# Fitting an antibody to a bacterial DUF3791 protein

The surface this antibody covered was a loop and its flanking helices on a bacterial DUF3791 domain-containing protein. Leucine, isoleucine and valine formed a greasy patch there, with charged and polar side chains around it. The binder was an Fv, the paired variable domains of a heavy and a light chain. Every structure and binding outcome here was computed rather than measured.

Target sequence: MDGEVLEKVYQERLEERIIAYLAQVRKCSLEEAMDLYYQSKLADKIHEGVEGIQYLDYKVLVQILEETELSAKHS

Starting design: VH: QVQLVQSGAEVKKPGASVKVSCKAFGYTFTNPPMHWVRQAPGQGLEWVGWIYEILDSANYAQKFQGRVTMTRDTSISTAYMELSRLRSDDTAVYYCARSLGPGLAMNIWGQGTMVTVSS VL: DIQMTQSPSSVSASVGDRVTIACRASESIDDALNWYQQRPGKAPQLLIYAASNLESGVPSRFSGSGSGTDFTLTINSLQPEDFATYYCQQGSLLPVTFGGGTKLEIK

The predicted pose of the binder on its target:
């Protein structure tokens, strides 16, 4: 299997976990979590794979997203 | 090869502040998270916090909240940890460490900076 | 916060022995568990990352296993240079936390 295809599948699975966990911790719909995630700077950086960011644990990534971009919107 | 070189040992009085530097060599861009970990004499490792500039994230262990600030100057490939209102139980070796890859594994460590707080 | 419990706190063994060190997380950390070796007076060095992956340059007598909450570091055929303190560390959730350490002494 092509390494680019495997990396794309990996990123898609990571994003699914981020969105599901984000929805859980914010107590919002999957649609709302998906909108928040895909509008974030974090999503851009994960897509680019900057410095291996996509290999951080998905819970750490949600903590960062909450801390740096989303803290004022829901708490 | 990537190398982290820290500033020299410090002796401080209670109530003072200390600023430890950590300069990266062999990798001039400091994008990966830079962690700070301390070890009191004869004790285990204790995470102080990190700075992860590309995510605009600084996260500190609860016991250091309000006393620690971690910063970075990318123009000189240097990270800093400043700890204020020093107490005798802050006496420790302070390490900077870089993580890259899964699990926040810290694969590159500085040599450590001994900070002694005594009256 | 995720608490990491390491056991034993110390162990004595002979050259050639197999030594196992345990690390337990207070909640699931999947495979986000790393192992470090620290020789006296030196900075820690990464041995194993993501539970079972050997860091470059680490001898193959070191291995890691486990997932979820229970992890082990195994040293097969212990060598004199393996005399050190070993730490586990989780990176699943901030703040990052370490185990209390295991001091390995050569009999």
């Amino acid at each position: 299997m092509d390494g680019e295809v495997l990396e794309k599948v990996y990123q898609e699975r990571l994003e699914e976990r981020i969105i599901a966990y984000l929805a859980q911790v914010r107590k919002c719909s999957l649609e709302e979590a998906m909108d928040l995630y895909y509008q974030s700077k974090l999503a851009d950086k994960i897509h680019e794979g900057v410095e291996g960011i996509q290999y951080l644990d998905y819970k750490v990534l949600v903590q960062i997203l909450e801390e740096t971009e989303l803290s004022a919107k829901h708490s | 090869q990537v190398q982290l070189v820290q500033s020299g040992a410090e002796v401080k009085k209670p109530g003072a502040s200390v600023k430890v530097s950590c300069k990266a060599f062999g990798y001039t861009f400091t994008n990966p998270p830079m962690h700070w970990v301390r070890q009191a004499p004869g004790q285990g490792l204790e995470w102080v916090g990190w700075i992860y500039e590309i995510l605009d994230s600084a996260n500190y262990a609860q016991k250091f909240q309000g006393r620690v600030t971690m910063t970075r100057d990318t123009s000189i490939s240097t990270a800093y940890m400043e700890l204020s209102r020093l107490r005798s139980d802050d006496t420790a070796v302070y390490y900077c460490a870089r993580s890259l890859g899964p699990g926040l594994a810290m694969n590159i460590w500085g040599q450590g900076t001994m900070v002694t707080v005594s009256s | 916060d995720i608490q990491m419990t390491q056991s034993p706190s110390s162990v004595s063994a002979s050259v050639g022995d197999r030594v196992t060190i345990a690390c337990r997380a207070s909640e699931s950390i999947d495979d986000a568990l790393n192992w470090y070796q620290q020789r006296p007076g030196k900075a820690p060095q990464l041995l194993i990352y993501a539970a079972s992956n050997l860091e470059s340059g680490v001898p193959s007598r070191f291995s890691g296993s486990g997932s979820g909450t229970d992890f082990t570091l195994t040293i097969n055929s212990l060598q004199p240079e393996d005399f050190a303190t070993y730490y586990c560390q989780q990176g699943s959730l901030l703040p990052v936390t370490f185990g209390g350490g295991t001091k390995l002494e050569i009999k």

Residues are numbered sequentially along each chain, without an antibody numbering scheme. In the starting model, heavy W50, Y52 and L55 of the CDR-H2 loop covered target I53, L56, V60 and I64, while light L93 and L94 lay against target K59, V60 and Q63. Each variant added one mutation to the current lead, initially the starting design, and was ranked against it.

## 1. Heavy Y52R

The short version for heavy Y52R: much worse predicted binding. The CDR-H2 tyrosine had rested against target L56, but with arginine the antibody could not be placed confidently. A flexible, charged side chain was probably a poor substitute for an aromatic ring beside leucine. The starting design remained the lead.

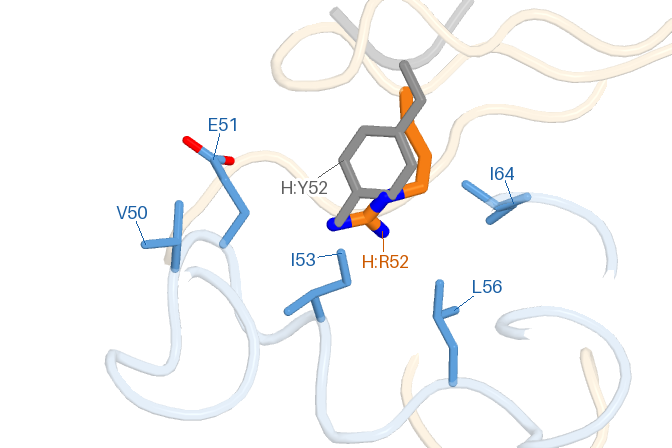
Heavy Y52R, with the old side chain in gray, the new one in orange, and target residues including I53, L56 and I64 in blue. Dashes in these pictures mark polar contacts in a single prediction; only those that persist from model to model count as bonds in the text.

## 2. Heavy G101R

Our model estimated that heavy G101R boosted binding. Both glycine and arginine only grazed target Y55 from this CDR-H3 position, and a hydrogen bond between heavy S57 and target E67 disappeared. The contacts did not explain the gain, but this variant became the current lead.

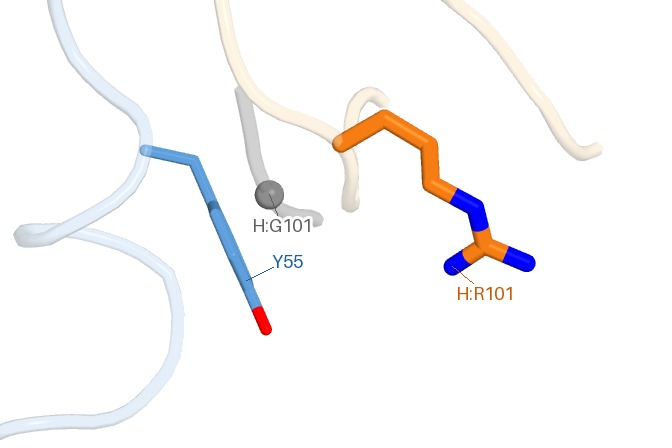
Heavy G101R beside target Y55.

## 3. Heavy L55S

Summary for heavy L55S: a large predicted setback. Leucine had nestled against target I53 and I64, and the serine variant had no reliable pose. Small, polar serine presumably could not cover those hydrophobic side chains. Leucine stayed.

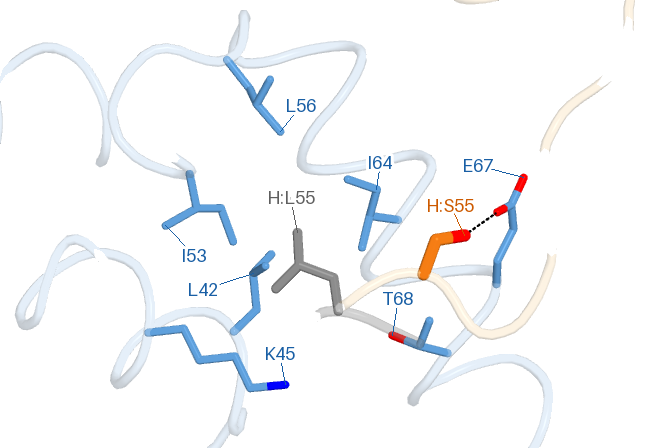
Heavy L55S among target residues including K45, I53 and I64.

## 4. Heavy L55Q

The predicted effect of heavy L55Q on binding was strongly negative, and it was dropped. No trustworthy pose emerged here either. Glutamine is much nearer to leucine in size, which suggested that target I53 and I64 needed a nonpolar partner as well as one with enough reach.

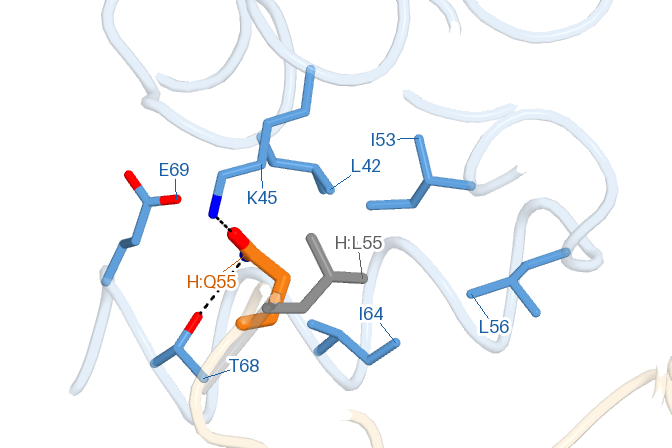
Heavy L55Q with target L42, I53 and I64 among its neighbors.

## 5. Heavy E53P

For heavy E53P, the short version was far weaker expected binding. This CDR-H2 glutamate had no consistent contact with the target, yet proline left the complex uncertain. Proline restricts the backbone and removes its amide hydrogen, so it may have distorted the loop carrying heavy Y52 and L55. The lead kept glutamate.

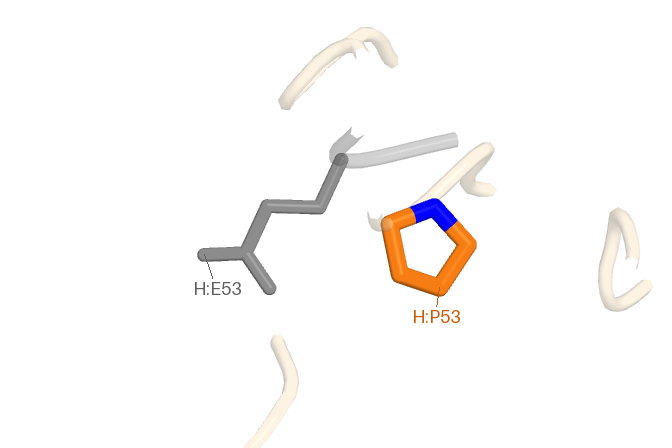
Heavy E53P, with no target residue close enough to be drawn.

## 6. Heavy G103M

Heavy G103M strengthened binding, by our model's estimate. The CDR-H3 glycine had made a backbone-to-backbone hydrogen bond with target Y55. Methionine kept that bond and added packing against target L56 and D57, plausibly because its flexible, nonpolar side chain filled space that glycine left empty.

Elsewhere, heavy S57 regained its hydrogen bond to target E67 and light S92 formed one to target K59, although heavy W50, Y52 and I54 gave up contacts. The mutation joined heavy G101R in the current lead.

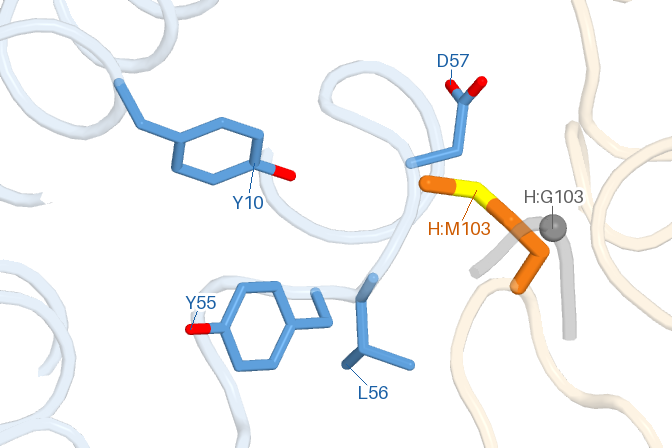
Heavy G103M beside target Y10, Y55, L56 and D57.

## 7. Heavy I54P

Summary for heavy I54P: a roughly neutral change in the prediction. Isoleucine and proline both leaned on target V50 from CDR-H2. Heavy W50 gained packing on target L56 and V60, while heavy P102 and M103 lost theirs on target Y55 and L56, respectively. Such shifts may have balanced out. The mutation was not carried forward.

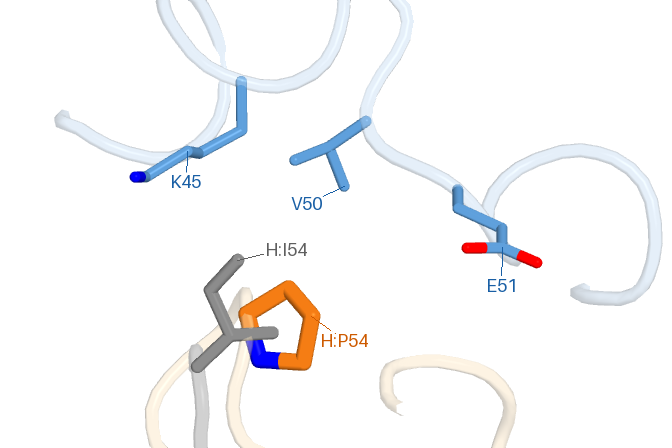
Heavy I54P near target K45, V50 and E51.

## 8. Heavy S57R

The effect of heavy S57R on computed binding was sharply negative. The CDR-H2 serine had hydrogen-bonded to target E67. Arginine might seem a natural partner for that glutamate, but it lay against target T68 without forming a salt bridge. Heavy L55 also lost contact with target K45 and I53, suggesting that the added bulk disturbed nearby packing. Serine was retained.

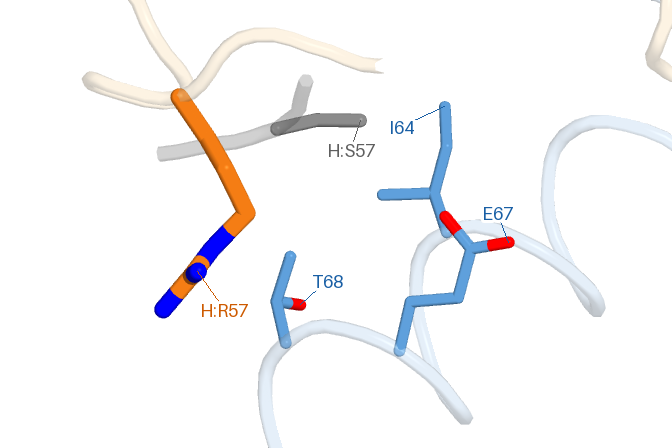
Heavy S57R alongside target I64, E67 and T68.

## 9. Light S92R

In short, light S92R was predicted to bind much worse. This CDR-L3 serine had hydrogen-bonded to both target D57 and K59. Arginine touched both and made a salt bridge with the aspartate, but it also brought positive charge close to the lysine. A small, neutral hydroxyl apparently suited these opposite charges better, and the lead was unchanged.

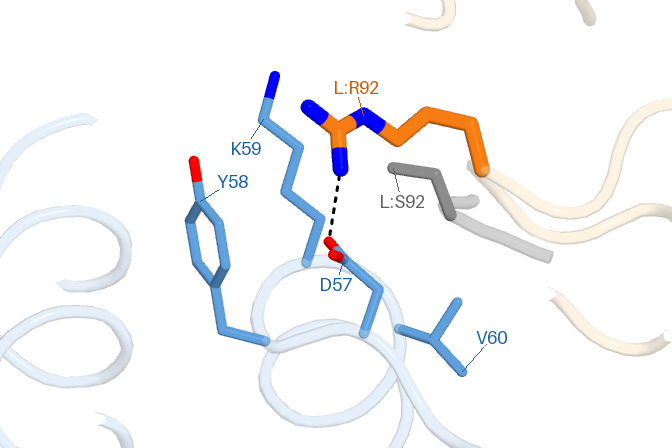
Light S92R near target D57, Y58, K59 and V60.

## 10. Heavy A58I

Our model estimated that heavy A58I improved binding. Alanine and isoleucine alike only brushed target E67, so any benefit was probably indirect. Heavy Y52 regained its packing on target L56, heavy I54 made a backbone hydrogen bond to target K45, and heavy S57 met target I64, though heavy L55 lost touch with target K45. The branched side chain may have helped seat CDR-H2. It entered the current lead alongside heavy G101R and G103M.

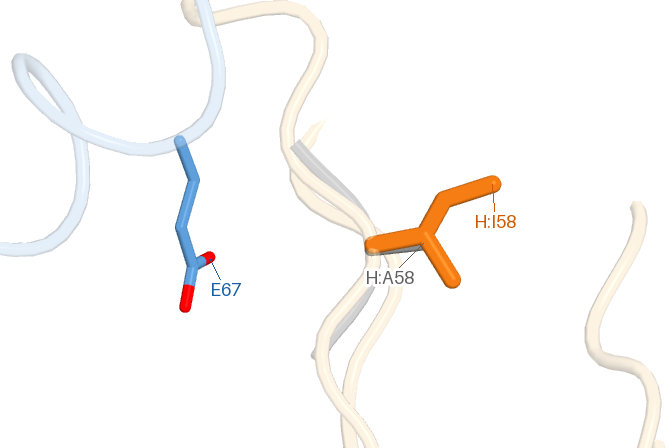
Heavy A58I beside target E67.

## 11. Heavy L55Y

Heavy L55Y amounted to a major predicted setback. Tyrosine kept leucine's contacts with target I53 and I64, reached target L42, K45 and T68, and hydrogen-bonded to the backbone of that L42. However, heavy I54 lost its bond to target K45, and heavy S57 came away from target I64. The ring may have been too bulky for the loop to sit well, despite touching more of the target. Leucine stayed.

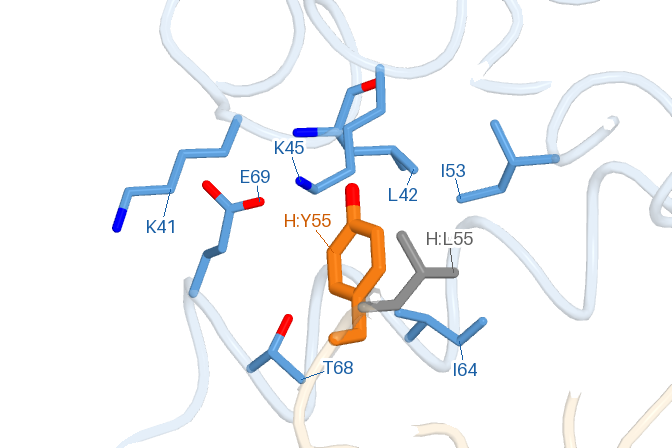
Heavy L55Y among target residues including L42, K45, I53, I64 and T68.

## 12. Heavy L104Q

The modelled effect of heavy L104Q on binding was negative. The CDR-H3 leucine had covered target L56 and V60. Glutamine kept the former contact and gained a backbone-to-backbone hydrogen bond with target Y55, but no longer packed against the valine. A polar amide probably matched this greasy surface less well, and the mutation was set aside.

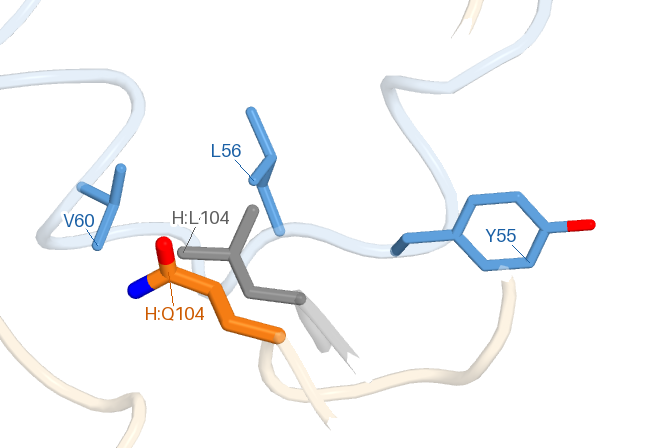
Heavy L104Q with target Y55, L56 and V60.

## 13. Heavy L55I

The short version for heavy L55I: little change in predicted binding. Isoleucine held on to target I64 and traded contact with target I53 for K45. Together with the serine, glutamine and tyrosine results, this suggested a preference for a medium-sized aliphatic side chain, with some freedom in its branching. The current lead kept leucine.

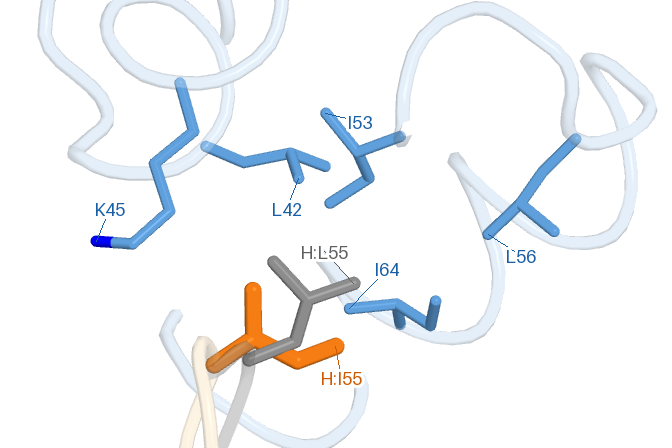
Heavy L55I near target L42, K45, I53, L56 and I64.

## 14. Heavy Y52H

By our model's estimate, heavy Y52H diminished binding. Tyrosine had packed against target L56, whereas histidine only skimmed target I53 and L56. The smaller, more polar ring probably covered the patch less well. A new backbone hydrogen bond from light S28 to target K59 evidently did not compensate, and tyrosine was retained.

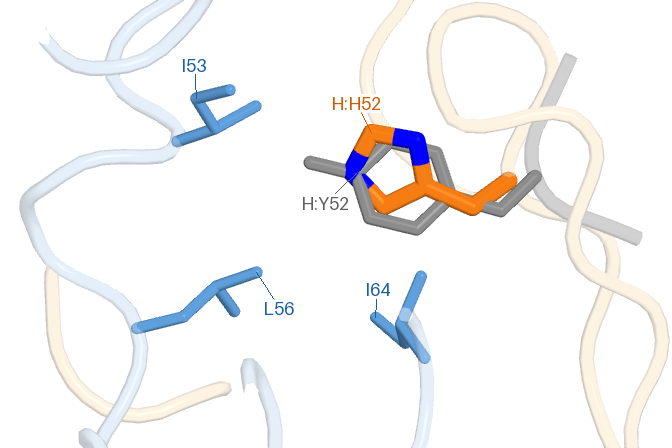
Heavy Y52H beside target I53, L56 and I64.

## 15. Heavy M103Y

Summary for heavy M103Y: a large loss in predicted binding. Tyrosine preserved the backbone bond to target Y55 and the contact with D57, but lost methionine's packing on target L56. Farther away, heavy N31 and I54 lost contacts with target E51, and light D30 lost its salt bridge to target R17. The rigid ring may have shifted the antibody where methionine could bend to fit. Methionine stayed.

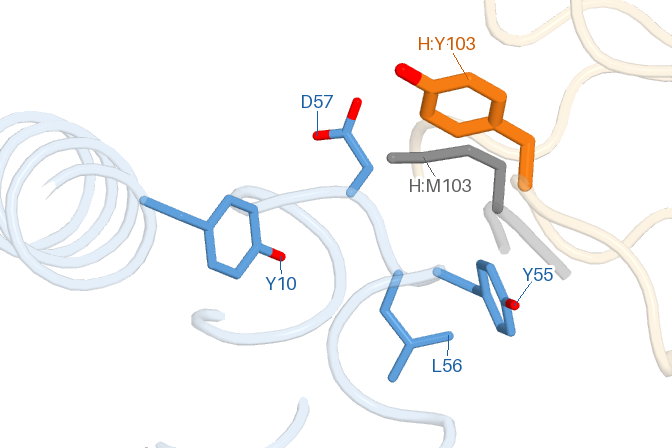
Heavy M103Y with target Y10, Y55, L56 and D57.

## The overall best design

The best design carried heavy G101R, G103M and A58I. It ranked far above the start in predicted binding, and its interface was modelled with confidence.

Final design: VH: QVQLVQSGAEVKKPGASVKVSCKAFGYTFTNPPMHWVRQAPGQGLEWVGWIYEILDSINYAQKFQGRVTMTRDTSISTAYMELSRLRSDDTAVYYCARSLRPMLAMNIWGQGTMVTVSS VL: DIQMTQSPSSVSASVGDRVTIACRASESIDDALNWYQQRPGKAPQLLIYAASNLESGVPSRFSGSGSGTDFTLTINSLQPEDFATYYCQQGSLLPVTFGGGTKLEIK

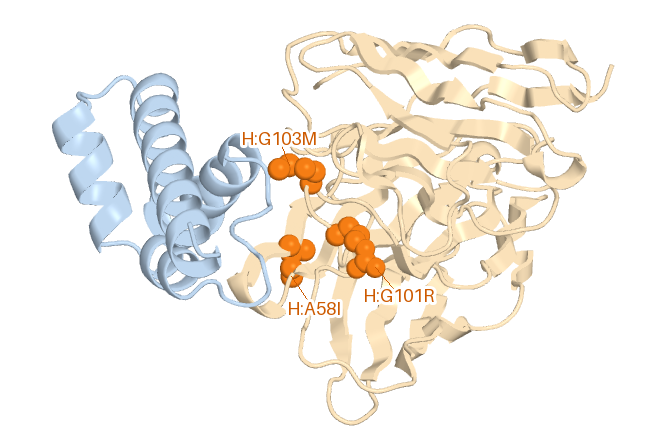
The whole final complex, with the target in pale blue, the binder in pale orange, and side chains that differ from the start as orange spheres.

## What this target wants from a binder

The predictions favored well-fitted hydrophobic cover over target I53, L56, V60 and I64. That meant tyrosine at heavy 52, leucine or isoleucine at heavy 55, leucine at heavy 104, and flexible methionine at heavy 103, whose backbone bonded to target Y55. Heavy W50 and light L93 and L94 added further packing, though none was varied.

At the charged rim, the predictions preferred small serines to arginine at heavy 57 and light 92. They also favored arginine at heavy 101 and isoleucine at heavy 58, for reasons the direct contacts left unclear.

The changes to avoid, by these predictions, were more polar side chains on the greasy patch, tyrosine's bulk at heavy 55 or 103, and proline at heavy 53, although heavy 54 tolerated it. A new hydrogen bond or salt bridge was no guarantee of a predicted gain, because the surrounding interface still had to fit.